# A nanobody against a DUF4440 domain-containing protein

The starting design was a 122-residue nanobody set against a DUF4440 domain-containing protein from Bacillaceae. The structures were computer models, and all effects on binding were predicted from them rather than measured.

Target sequence: MTYDYQELNDLLANDFLEFGSSGNSYDKKAQLYAVSNRTTTNNSIQFTVTDFNIKLLASYVLLATYRTYRHNDSKLALRSSIWKLNEGKWQMIFHQGTPTT

Starting nanobody: DVQLVESGGGSVQAGGSLRLSCAASGRIDFRLSDAWFRQAPGKEREFVVAIVTLNGVTSYADSVKGRFTISVDNAKDTVYLQMNSLKPEDTAVYYCAASSLPPRRGTPADYWGLGTQVTVSS

Co-folded model of the target and the binder:
Amino acid sequence: MTYDYQELNDLLANDFLEFGSSGNSYDKKAQLYAVSNRTTTNNSIQFTVTDFNIKLLASYVLLATYRTYRHNDSKLALRSSIWKLNEGKWQMIFHQGTPTT
Amino acid sequence: DVQLVESGGGSVQAGGSLRLSCAASGRIDFRLSDAWFRQAPGKEREFVVAIVTLNGVTSYADSVKGRFTISVDNAKDTVYLQMNSLKPEDTAVYYCAASSLPPRRGTPADYWGLGTQVTVSS
């Protein structure tokens, strides 16, 4: 499922940072810009998630680690996300995807 | 799908107490947190309190700190809000919420109750 602008704006922390599997970094503004310019069926990209695990790093901070299989191009990646609880809502502060071989 | 249901709302005099309950109609897998929010007439919904499921750590809005207490009965999958020293400004519809992080989705899924009215008269 693809998030619209408002959903993504609520999901990402203001200081969100991503290290993409291409070797580039992206912030919240870049992700919101990308969503604003999506006009195709790319929002049908589907993932299968395995090896999902959660570890508390601090009282209000968790690390999620998992594997993804992207059905469109059969790409496998390891992923990590850091989430922080802010006023009853979890926001992503960090994401990294690492392609596997 | 899974529905949260609040109970325990009602009318009370200032200085009084109420205890709200929130139960799920079914199982919520990968539950991360539970929370209470409230919305007074003509105002936006505001955060009241949250609890992290795994470690029991709580966070309270300043306006309710020291007067309200969240608790969870894991055996019954029920969340409670004990509200003491109630004030007229606590009058609102109270909503319970839960967040989960299901592996298939990879992002939080939020569940909301329909709300229960709390009225505090002076």
């Amino acid at each position: 499922m693809t998030y619209d602008y408002q959903e993504l704006n609520d999901l990402l922390a203001n200081d969100f940072l991503e290290f993409g599997s291409s070797g580039n970094s992206y912030d919240k503004k870049a992700q919101l810009y990308a969503v604003s310019n999506r006009t195709t069926t790319n929002n049908s990209i589907q993932f299968t998630v395995t090896d999902f695990n959660i570890k508390l790093l601090a009282s209000y901070v968790l690390l999620a680690t998992y594997r993804t299989y992207r059905h469109n191009d059969s790409k496998l990646a390891l992923r990590s996300s850091i989430w922080k609880l802010n006023e009853g809502k979890w926001q992503m502060i960090f994401h990294q995807g690492t392609p596997t071989t | 799908d899974v529905q949260l249901v609040e109970s325990g709302g009602g009318s009370v005099q200032a200085g009084g107490s109420l205890r709200l309950s929130c139960a799920a109609s079914g199982r919520i897998d990968f539950r991360l947190s539970d929370a209470w929010f409230r919305q007074a007439p003509g105002k936006e919904r505001e955060f009241v309190v949250a609890i992290v499921t795994l470690n029991g750590v709580t966070s309270y809005a300043d306006s309710v700190k020291g007067r309200f207490t969240i608790s969870v009965d894991n055996a019954k999958d029920t969340v409670y809000l004990q509200m003491n020293s109630l004030k007229p400004e606590d009058t609102a519809v109270y909503y319970c919420a839960a967040s989960s992080l299901p592996p298939r989705r990879g992002t939080p899924a939020d569940y909301w109750g329909l709300g229960t009215q709390v009225t505090v008269s002076s």

Numbering runs sequentially along each chain, without an antibody scheme. In CDR1, L32 lay against target L62 and W90, and S33 hydrogen-bonded to W90. CDR2 rested on target L56 and S59, while framework residues F37 and F47 covered the target loop around G88. CDR3 reached target F52 and I54 through L101 and P103, and target Y3, L11 and W83 through T107 and P108.

Each variant carried one swap and was compared with the template, the best design up to that point.

## The surroundings of target W83 and W90

The first variant, L32->N, replaced a CDR1 leucine nestled against target L62 and W90. Predicted affinity fell, and no reliable binding pose emerged. A polar amide was probably a poor substitute for hydrocarbon on this hydrophobic patch.

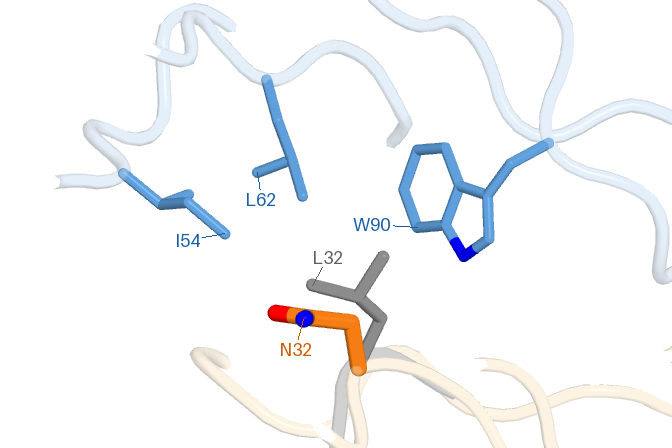
L32->N with target I54, L62 and W90, showing the old side chain in gray, the new one in orange and target residues in blue. Here and below, any dashes link polar atoms that lie close in one sampled model; the text counts only contacts that most of the models share.

In CDR3, G106->S added a side chain where glycine had only grazed target W83. The swap was expected to reduce affinity sharply, and the binder's placement became uncertain. The hydroxyl may have lacked room or a polar partner, though the contacts did not establish a cause.

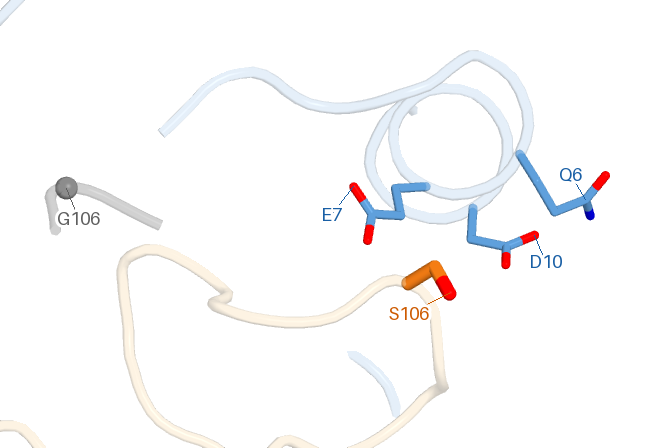
G106->S laid onto the template's pose, with target Q6, E7 and D10.

S33->P altered the CDR1 serine that both touched and hydrogen-bonded to target W90. Predicted affinity dropped steeply, with no dependable pose. Proline has no hydroxyl or backbone NH and restricts the chain, so it may have removed the bond and distorted the loop.

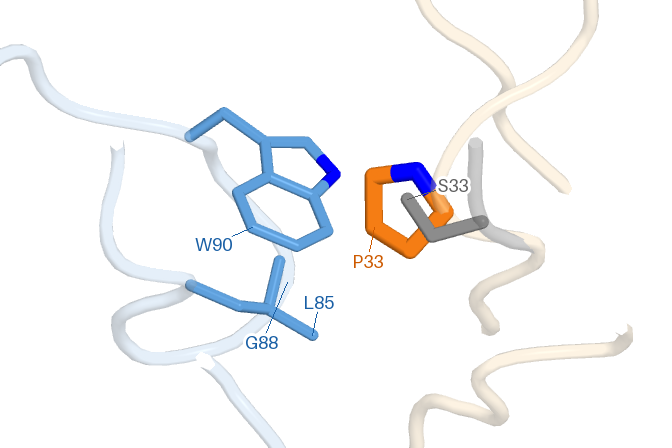
S33->P laid onto the template's pose, with target L85, G88 and W90.

V52 of CDR2 lightly brushed target L56, S59, Y60, L85 and W90. Lengthening it with V52->L was expected to reduce affinity, and the model did not settle on a pose. With so many neighbors nearby, the space may have suited only the more compact valine.

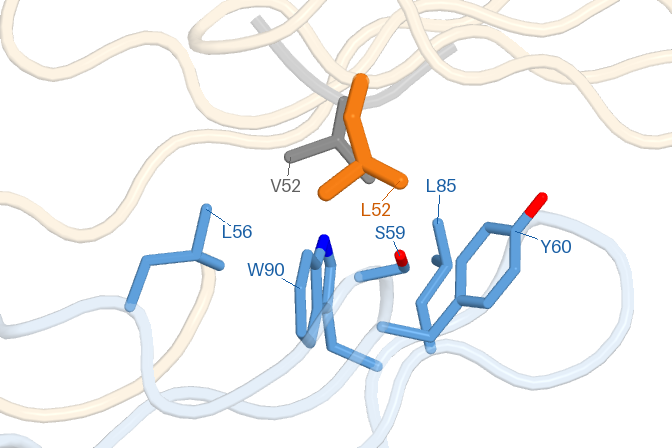
V52->L with target L56, S59, Y60, L85 and W90.

S33->R put a long, positively charged side chain in place of the serine bonded to target W90. A large fall in predicted affinity followed, again without a trustworthy pose. Arginine was probably too bulky to fit against the tryptophan as serine had.

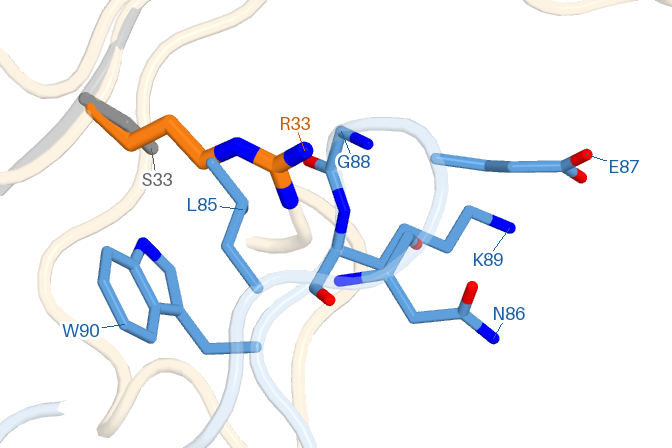
S33->R laid onto the template's pose, with target L85, G88, W90 and their neighbors.

S99->T added a methyl group to a CDR3 residue that skimmed target G88 and W90. Predicted affinity stayed about level. The threonine made firmer contact with W90, but binder P108 lost contact with target L11, so the two effects may have cancelled.

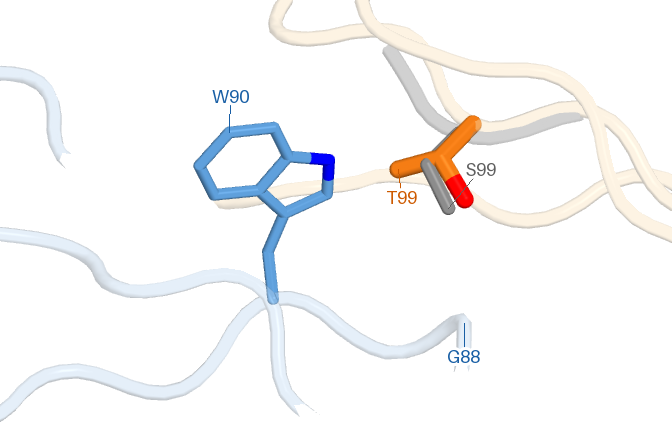
S99->T with target G88 and W90.

## CDR3 and CDR2 along the target's strands and loops

P103->S removed the CDR3 proline that leaned on target F52. This was expected to reduce affinity, and no convincing pose was found. Proline stiffens a loop and offers a nonpolar ring to aromatic neighbors, and serine probably supplied neither benefit.

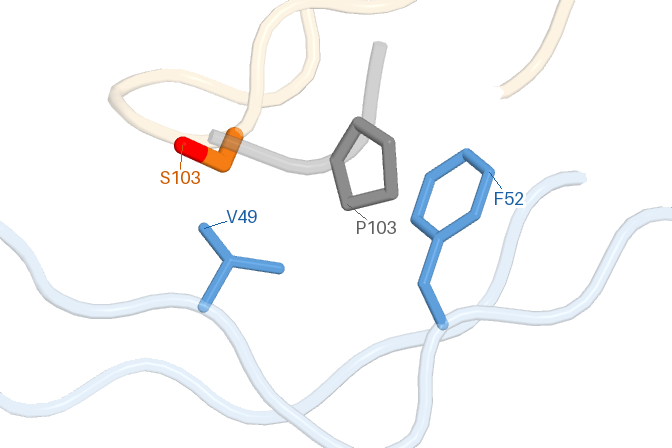
P103->S with target V49 and F52.

At the base of CDR2, A50->I enlarged an alanine in faint contact with target L85 and G88. Predicted affinity fell heavily, and the pose was left undetermined. The faint contact apparently did not mean there was space for a branched side chain.

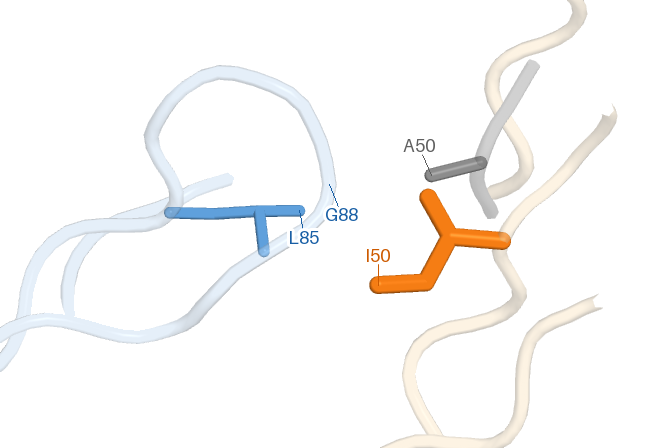
A50->I with target L85 and G88.

T58->Y changed a CDR2 residue that had no consistent contact with the target. Little change in affinity was expected. A backbone hydrogen bond to target Y60 appeared, while binder P108 lost contact with target L11. Since that bond involved the main chain, it gave no clear evidence that the aromatic ring was useful.

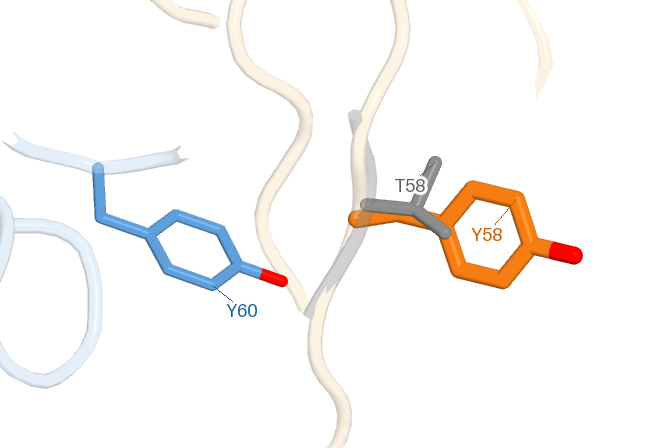
T58->Y with target Y60.

L101->I rearranged the branching of the CDR3 leucine that sat on target F52 and I54. Predicted affinity rose, and the variant became the template. Isoleucine kept both partners, although binder T107 and P108 lost contact with target L11. The contacts alone did not explain the gain, but branching nearer the backbone may have fitted the patch better or steadied the loop.

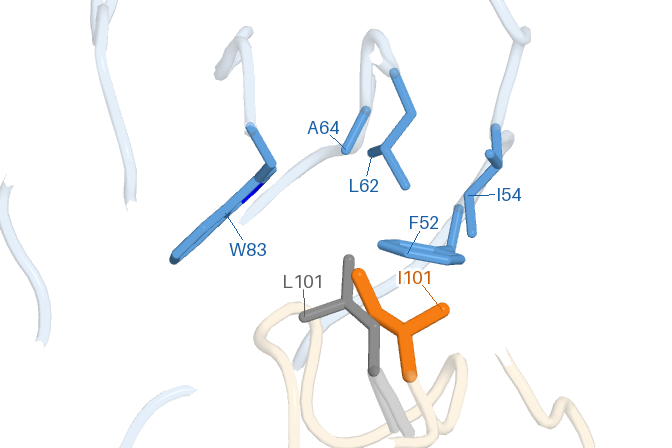
L101->I with target F52, I54, L62, A64 and W83.

On this template, V57->R replaced a CDR2 valine lying against target S59 and Y60. The swap was expected to enhance affinity and was carried forward with I101. Arginine met the same residues. Elsewhere, binder S33 gained contact with target L85, and the binder's own S59 lost contact with target Y60. A long side chain with a polar tip may have suited this serine and tyrosine loop better than valine did.

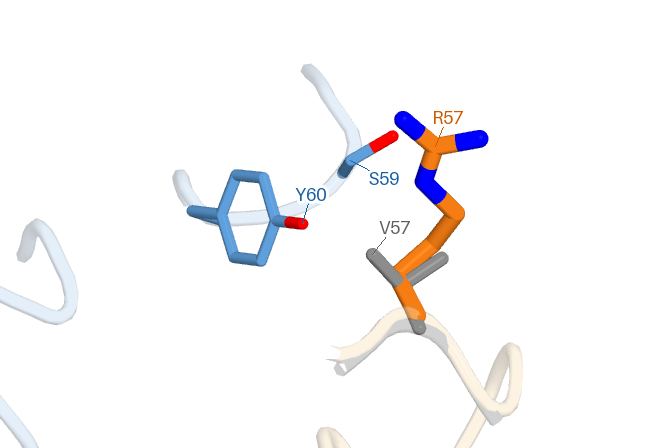
V57->R with target S59 and Y60.

## The target's L85 to W90 segment and V49

S33->D introduced a negative charge at the CDR1 serine, which now touched target L85 and W90 and kept its hydrogen bond to W90. Predicted affinity plunged, leaving no credible pose. Shielding a carboxylate from water between nonpolar side chains was probably costly.

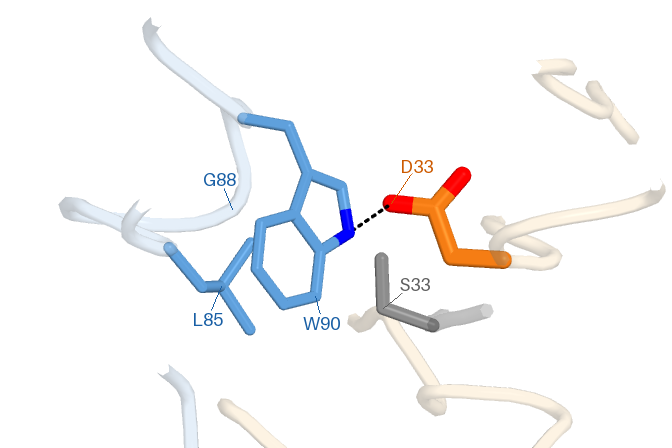
S33->D with target L85, G88 and W90.

R104->S shortened a CDR3 arginine that only just reached target V49. Affinity was expected to remain much the same. Serine was equally marginal against V49, and binder F37 lost contact with target K89. Neither the length nor the charge of this arginine seemed to contribute much.

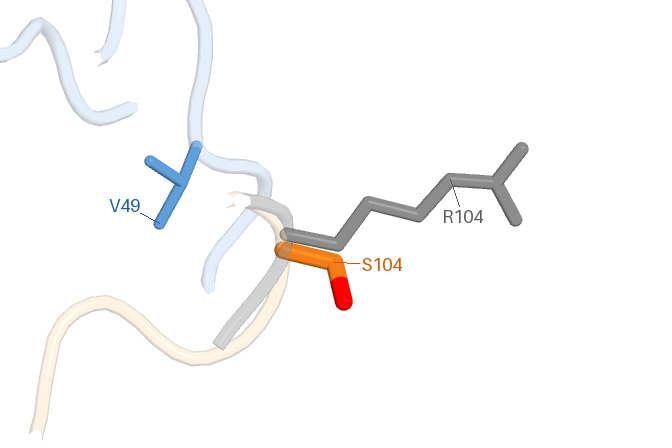
R104->S with target V49.

S33->L offered a hydrophobic side chain where serine contacted target L85 and bonded to W90. It was expected to reduce affinity greatly, and no stable placement was obtained. Although leucine matched its neighbors in character, it was probably too large, and it had no hydroxyl for the bond.

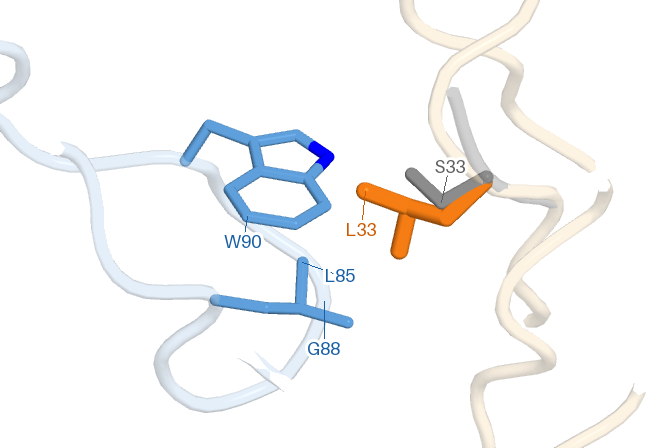
S33->L laid onto the template's pose, with target L85, G88 and W90.

S33->T kept the hydroxyl and added a methyl group at the same site beside target L85 and W90. Predicted affinity fell, though less than with the earlier swaps here. Threonine preserved both contacts and the hydrogen bond. The loss therefore suggested a space so tight that even a methyl group carried a cost.

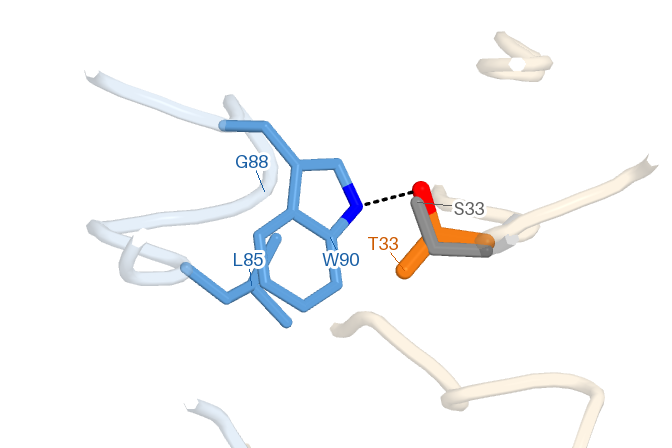
S33->T with target L85, G88 and W90.

A50->I was tried again, now alongside I101 and R57, with the alanine still at the edge of target L85 and G88. Once more predicted affinity fell sharply and the pose was unresolved. The repeat supported a local size limit at this position.

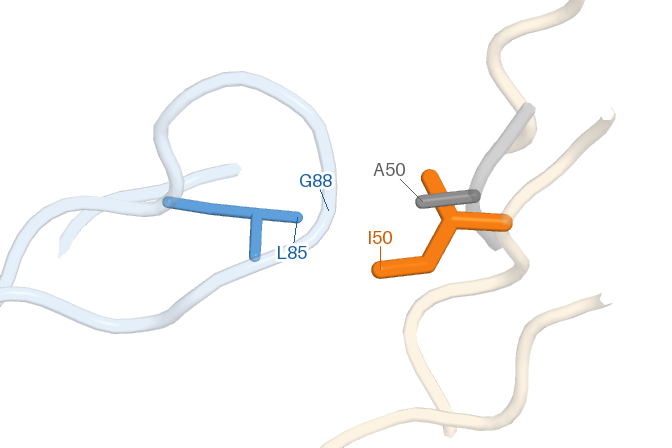
A50->I in the later template, with target L85 and G88.

## CDR3 beside target F52

P103->L exchanged the proline on target F52 for a larger, more flexible hydrophobic residue. The expected reduction in affinity was severe. Leucine lost F52 and only grazed target V49, while binder I101 parted from target I54 and binder S33 from target L85. As both serine and leucine fared worse here, proline's shape and backbone restraint probably mattered more than hydrophobicity alone.

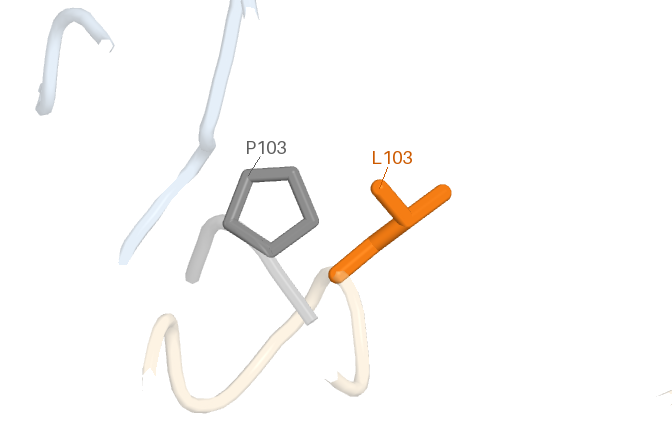
P103->L with the template laid onto the variant's pose, where no target residue is close enough to be drawn.

G106->A added a methyl group to the CDR3 glycine, which in this template lay in slight contact with target F52 and Y66. Predicted affinity rose, and the swap was kept. Alanine settled against target V49, F52 and Y66, although binder S33 lost contact with target L85. The methyl probably filled a small, largely nonpolar hollow. Serine had fared much worse on the starting template, which suggested that the trouble was its hydroxyl, since the loop could evidently do without glycine.

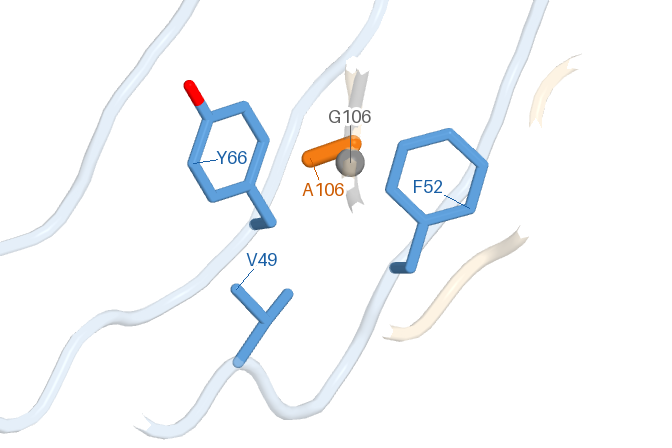
G106->A with target V49, F52 and Y66.

## The interface as a whole

The best design combined L101->I/V57->R/G106->A. Its predicted affinity was far above that of the start, and its interface was modelled with confidence.

Final nanobody: DVQLVESGGGSVQAGGSLRLSCAASGRIDFRLSDAWFRQAPGKEREFVVAIVTLNGRTSYADSVKGRFTISVDNAKDTVYLQMNSLKPEDTAVYYCAASSIPPRRATPADYWGLGTQVTVSS

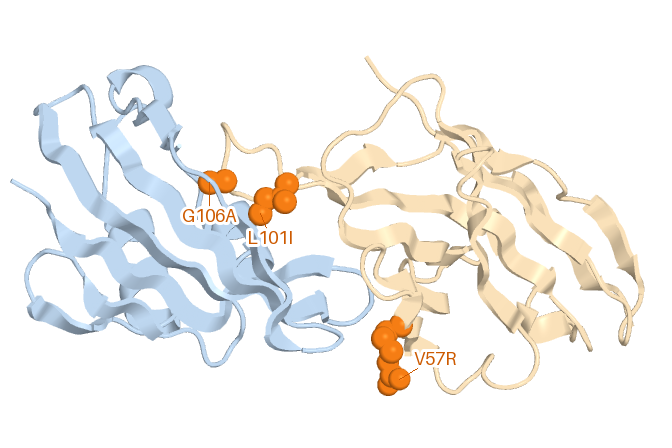
The whole final complex, with the target in pale blue, the binder in pale orange and the side chains that differ from the start as orange spheres.

The predictions favored closely fitted side chains around the target's aromatic residues. Target W90 was best served by hydrophobic L32 and a small, hydrogen-bonding S33 in the binder. The patch around target F52 favored branched I101, the ring of P103 and the methyl of A106. At target S59 and Y60 they favored compact V52 and long, polar R57, which hydrogen-bonded to S59 in the final model. Binder F37, F47, L54, N55, T107 and P108 also carried contacts but were never varied.

The swaps tried at binder positions 58, 99 and 104 made little predicted difference. The predictions argued against extra bulk at 33, 50 and 52, polar side chains at 32 and 106, and replacing the proline at 103.